User: The target is a ricin B lectin domain-containing protein from Bdelloidea, possibly a single domain of it, and the binder is a 67-residue minibinder.

Target: MIRFLNAQTERRLGSNGAGEAYGNRANNDLYQVWEIINTLDNSINLKNFASGLYLDSNGKGEVCALPGNGSTHQRWRFDGLRIINVATGGALDSNSAGAIYLLEPNGGNCQNWIREYIYE

Starting design: DEEDEEEEAAVEAFLESPSGRALLAMLRSLMRSGASASEIATVFSVAVRHNGGTRRATREALRRFLQ

How does the design sit on the target?

Advisor: It uses its second and third helices. On helix 2, Pro18 rests against target Tyr119, Ser19 hydrogen-bonds to the backbone of target Tyr117, and Met26 and Leu30 cover the target loop around Leu81.

On helix 3, Val43, Val46 and Ala47 gather around Ile114 on a target strand. Glu39 hydrogen-bonds to target Asn112, and Thr42 touches target Asn109. Target Glu10 forms a salt bridge with binder Arg49 and a hydrogen bond with binder His50.

All structures and binding effects here are computed, and confirming them would take experiments.

User: What does Pro18Arg do in the first round?

Advisor: Predicted affinity rises sharply. Where proline touches target Tyr119, arginine lies along target Tyr117 and Glu120. Its length and positive charge probably suit this aromatic, acidic end of the target. The variant becomes the parent sequence, the best design so far, on which new substitutions are made and judged.

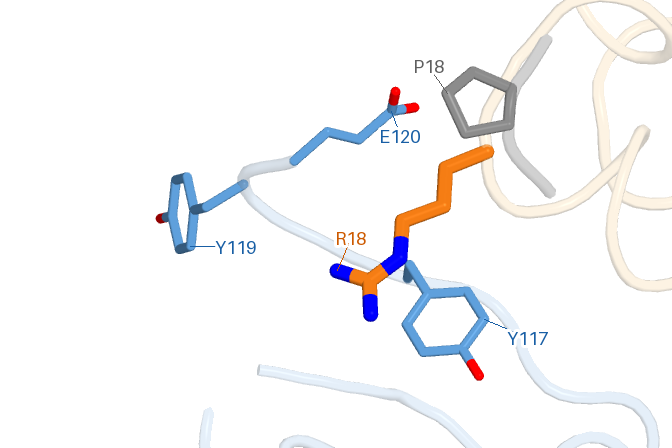
Pro18Arg beside target Tyr117, Tyr119 and Glu120, with the old side chain gray, the new one orange and target residues blue. These views use one predicted model apiece and draw its polar contacts as dashes; the text follows the consensus of the predictions, so the two can differ.

User: What about His50Trp, on helix 3?

Advisor: It is predicted to impair binding severely. Tryptophan keeps histidine's contacts with target Leu5 and Glu10 and adds target Ala26, but binder Arg18 and Ser19 lose their hold around target Tyr117. The larger ring may shift the binder at helix 2's expense.

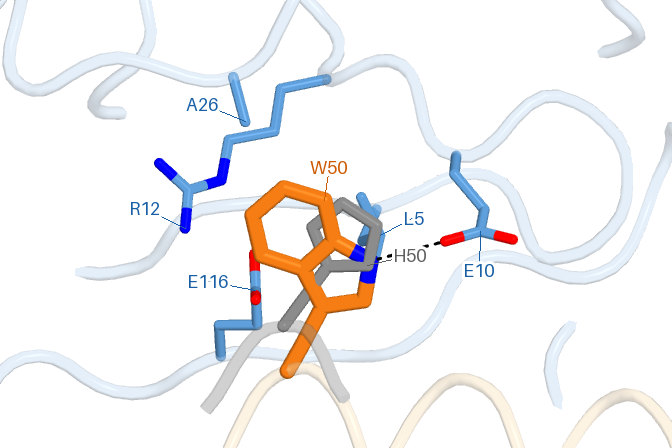
His50Trp with target Leu5, Glu10 and Ala26.

User: And Glu39Leu + Arg49Glu + His50Phe?

Advisor: Predicted affinity falls steeply. No reliable binding arrangement emerges, so the new contacts are unknown. The substitutions remove the polar partners of target Asn112 and Glu10, and binder Glu49 could repel the latter, but their effects cannot be separated.

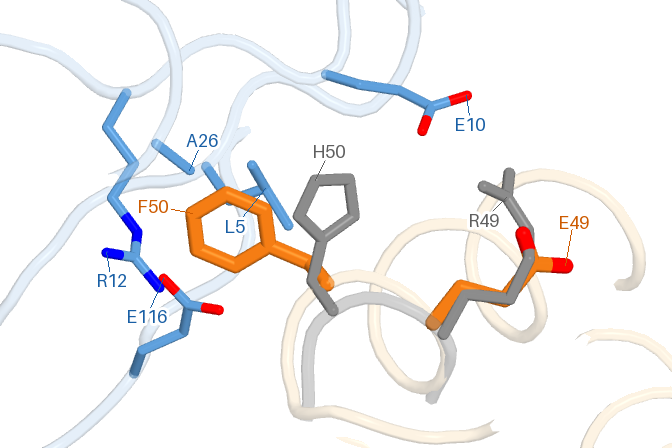
His50Phe and Arg49Glu laid onto the parent's pose, near target Leu5 and Glu10.

User: How does Ser19Glu fare?

Advisor: It is predicted to destabilize the complex greatly. Serine's hydrogen bond to the target Tyr117 backbone disappears, and glutamate only grazes that region. Binder Asn51 also loses a hydrogen bond to target Glu116. A longer, negative side chain probably fits poorly beside that acidic residue.

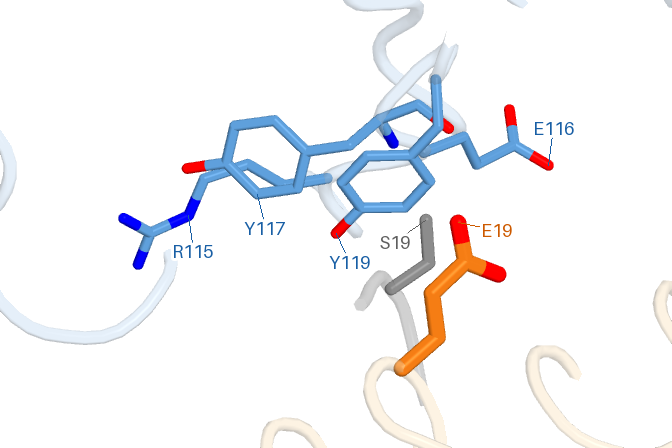
Ser19Glu near target Glu116, Tyr117 and Tyr119.

User: What happens with Ser19Glu + Leu30Val + Glu39Asp?

Advisor: Predicted affinity falls a long way. Glu19 finds no lasting partner, although Val30 still meets target Leu81 and Asp39 keeps the hydrogen bond to target Asn112. Given the previous round, Ser19Glu could account for the loss, though the others may contribute.

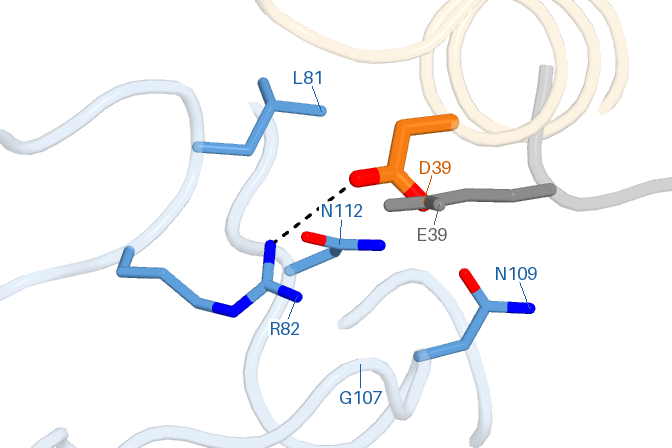
Glu39Asp with target Gly107, Asn109 and Asn112.

User: What does Val43Thr do?

Advisor: It is predicted to impair binding. Threonine retains valine's contacts with target Leu81 and Ile114 and adds target Ala7. The shapes are similar, so the likely cost is placing a hydroxyl in a nonpolar patch without a hydrogen-bond partner.

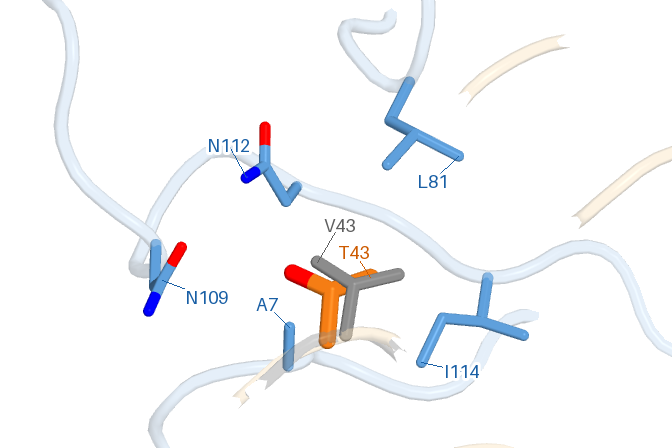
Val43Thr among target Ala7, Leu81 and Ile114.

User: How about Ser17Val + Ala47Gly + His50Phe?

Advisor: The set is predicted to destabilize the complex severely, and the binder cannot be placed with confidence. In the parent sequence, loop residue Ser17 has no regular target contact. Glycine removes the methyl that meets target Ile114 and may loosen helix 3, while phenylalanine cannot hydrogen-bond to target Glu10. Which matters most is unresolved.

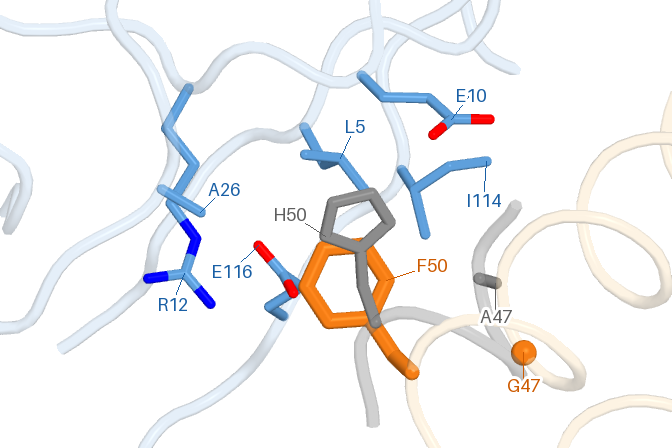
His50Phe and Ala47Gly near target Leu5, Glu10 and Ile114.

User: And Arg18Leu + Ser19Thr + Thr42Ala?

Advisor: Predicted affinity falls sharply. Leu18 touches target Tyr117 but gives up target Glu120. Thr19 preserves the backbone hydrogen bond and meets target Glu116, while Ala42 nearly loses touch with target Asn109. Losing arginine is a plausible cause, but this round does not isolate it.

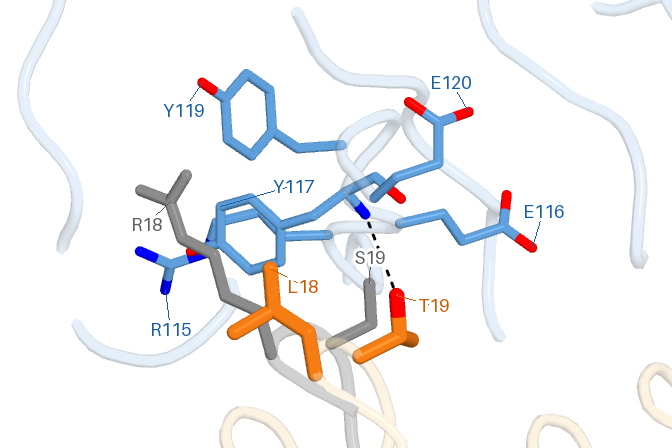
Arg18Leu and Ser19Thr beside target Glu116, Tyr117 and Glu120.

User: What is the effect of Val46Leu?

Advisor: It is predicted to impair binding greatly. Valine nestles among target Leu5, Ala7, Glu10 and Ile114, whereas the leucine variant has no dependable placement. This central spot on helix 3 probably lacks room for a longer side chain, even a hydrophobic one.

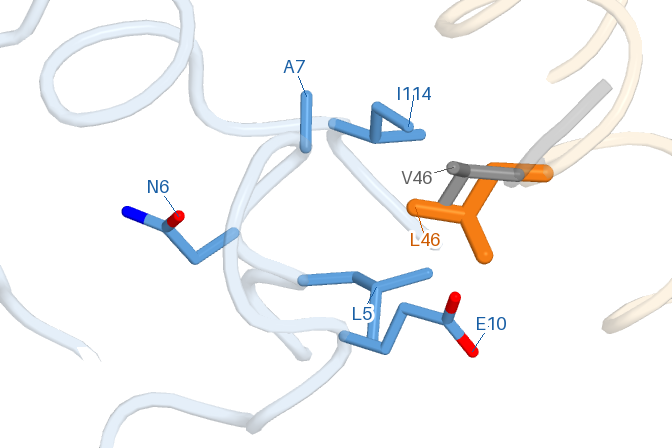
Val46Leu among target Leu5, Ala7, Glu10 and Ile114.

User: What about Thr42Ala + His50Arg + Gln67Arg?

Advisor: Predicted affinity falls far below the parent's, and how this variant docks is uncertain. Arginine may be a poor replacement for histidine's compact ring against target Leu5 and Glu10. However, Thr42Ala beside target Asn109 and Gln67Arg at the binder's free end could also contribute.

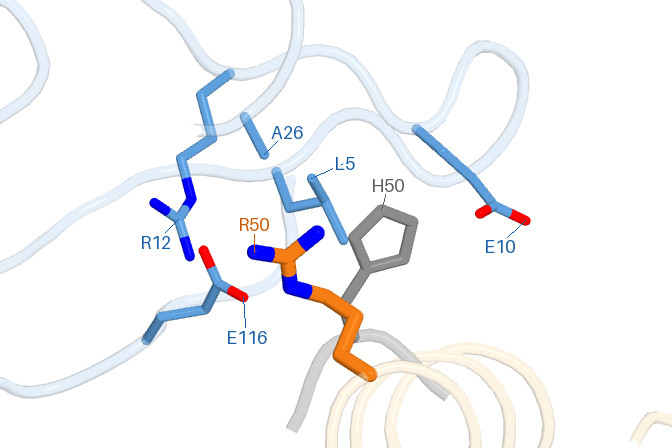
His50Arg near target Leu5, Glu10 and Arg12.

User: And Val46Asn + His50Trp + Asn51Tyr?

Advisor: Together they are predicted to destabilize the complex greatly, leaving no trustworthy picture of the contacts. Asn46 brings a polar amide to a largely nonpolar spot, Tyr51 replaces the hydrogen-bond partner of target Glu116, and Trp50 is unfavorable even alone. Each could play a part.

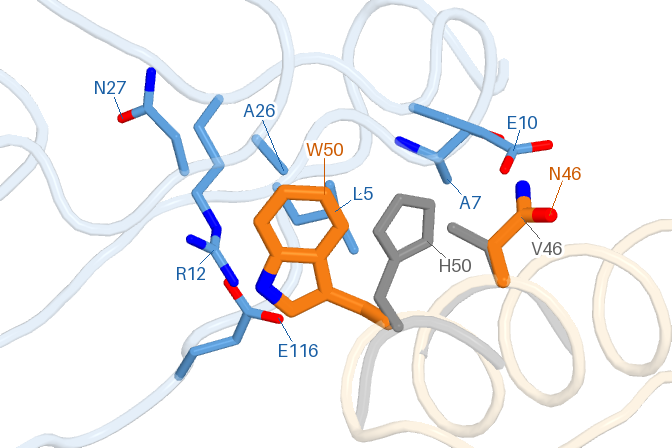
His50Trp and Val46Asn laid onto the parent's pose, near target Leu5, Ala7 and Glu10.

User: How does Ser19Ala fare?

Advisor: Predicted affinity falls, though less than with Ser19Glu. Without the hydroxyl, the hydrogen bond to target Tyr117 goes, and alanine merely brushes target Tyr119. Binder Arg18 also moves to that tyrosine. Alanine presumably costs less than glutamate because it adds neither bulk nor charge.

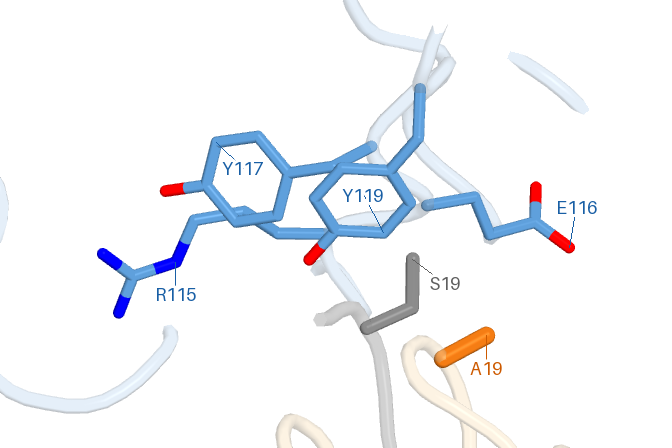
Ser19Ala near target Tyr117 and Tyr119.

User: What does Arg18Met do?

Advisor: It is predicted to impair binding. Methionine still lies against target Tyr117 but misses target Glu120, and binder Val46 loses target Ala7. A flexible, neutral chain seems to replace only part of what arginine offers.

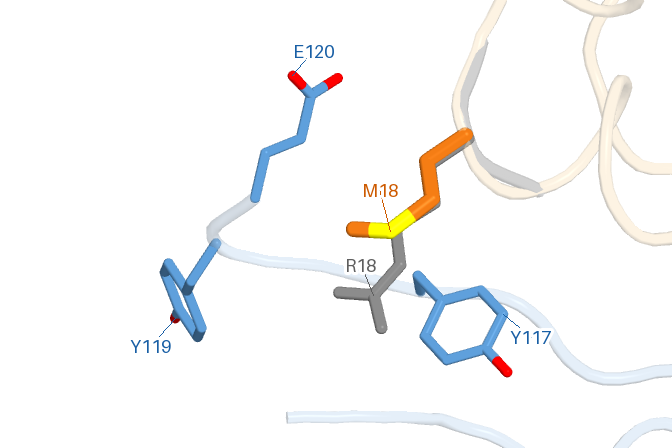
Arg18Met beside target Tyr117, Tyr119 and Glu120.

User: And Arg18Leu alone?

Advisor: Predicted affinity falls steeply, with no convincing placement on the target. Shorter, branched and uncharged, leucine seems less suited than arginine to spanning target Tyr117 and Glu120. This supports it as a cause of the loss in the earlier combination.

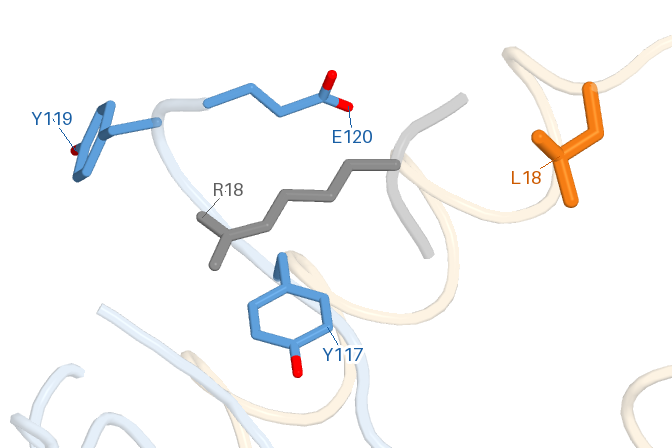
Arg18Leu laid onto the parent's pose, near target Tyr117 and Glu120.

User: What happens with Met26Leu + Thr42Ser + Glu60Arg?

Advisor: Predicted affinity is essentially unchanged, so the parent sequence stays. Leu26 covers target Gly80 and Leu81 as methionine does, Ser42 trades packing for a hydrogen bond with target Asn109, and position 60 on helix 4 remains outside the interface. The substitutions appear tolerated, although opposing effects could cancel.

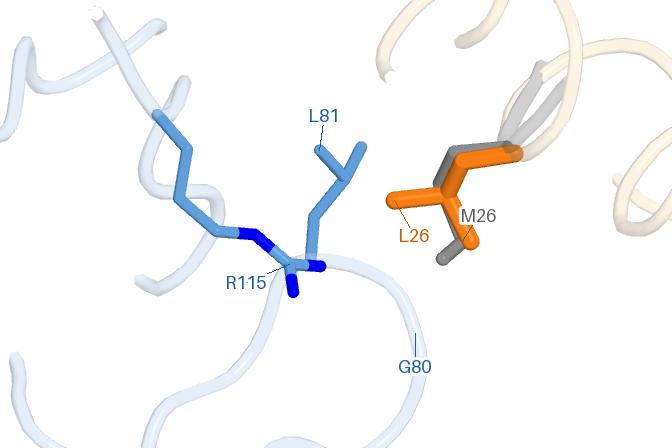
Met26Leu with target Gly80, Leu81 and Arg115.

User: How about Leu27Ile + Ser29Glu + Thr42Ala?

Advisor: The set is predicted to improve binding, and all three substitutions join Arg18 in the parent sequence. On helix 2, Glu29 forms a salt bridge with target Arg115 where serine has no steady partner, and position 27 stays off the interface. Ala42 only skims target Asn109.

Elsewhere, Met26 gains target Ile114 and Arg115, Arg18 shifts to target Tyr119, and Ser19 loses its hydrogen bond. The new charge pair is a plausible source of the gain, but no variant tests it alone.

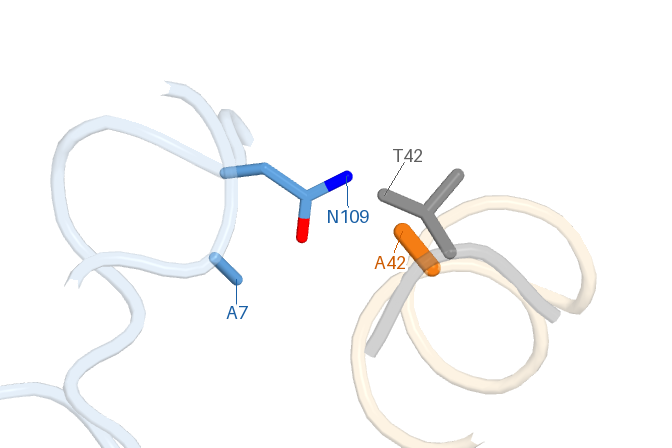
Thr42Ala near target Ala7 and Asn109.

User: What does Glu39Asp do on this parent sequence?

Advisor: It is predicted to destabilize the complex greatly. Glutamate touches target Gly107 and hydrogen-bonds to target Asn112. Aspartate instead settles against target Asn109, with a hydrogen bond involving backbone. Its shorter reach may be responsible, although it does reach target Asn112 in the earlier combination, so context probably matters.

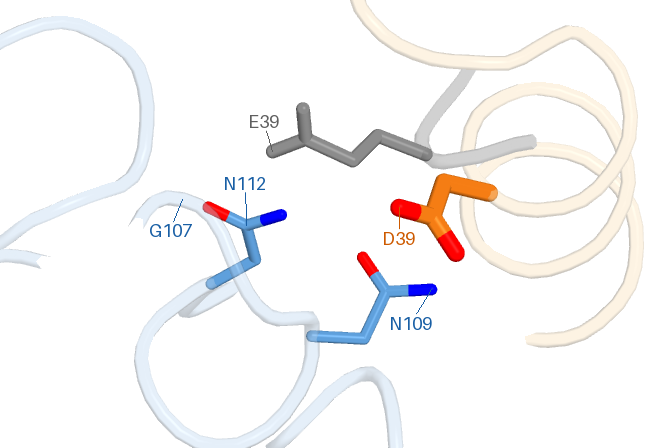
Glu39Asp beside target Gly107, Asn109 and Asn112.

User: Which design is best overall?

Advisor: The one carrying Pro18Arg + Leu27Ile + Ser29Glu + Thr42Ala. Its predicted affinity is far above the starting design's, and its interface is modelled with confidence.

Final design: DEEDEEEEAAVEAFLESRSGRALLAMIRELMRSGASASEIAAVFSVAVRHNGGTRRATREALRRFLQ

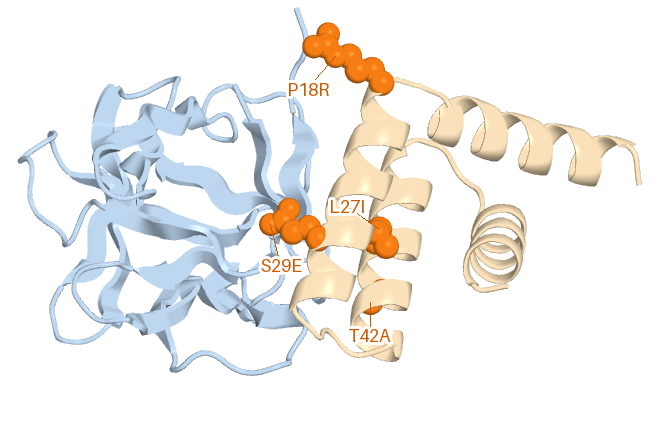
The whole final complex, with the target pale blue, the binder pale orange and side chains that differ from the start as orange spheres.

User: What does this target want from a binder?

Advisor: The predictions favor a snug nonpolar center: Val43, Val46 and Ala47 around target Ile114, with Met26 and Leu30 over target Leu81. Position 26 appears to accept leucine too, and position 42 accommodates several small side chains.

Around that center, they favor well-matched polar partners: Glu39 for target Asn112, Arg49 and His50 for target Glu10, and probably Glu29 for target Arg115. Facing the target's tyrosine-bearing, acidic tail, long and positive Arg18 gives the clearest predicted gain. Small, polar serine is preferred among the residues tried at 19, although its hydrogen bond is absent from the final model.

They argue against extra bulk at binder positions 46 and 50, a hydroxyl at 43, an acid at 19, a shorter acid at 39, and proline, leucine or methionine at 18.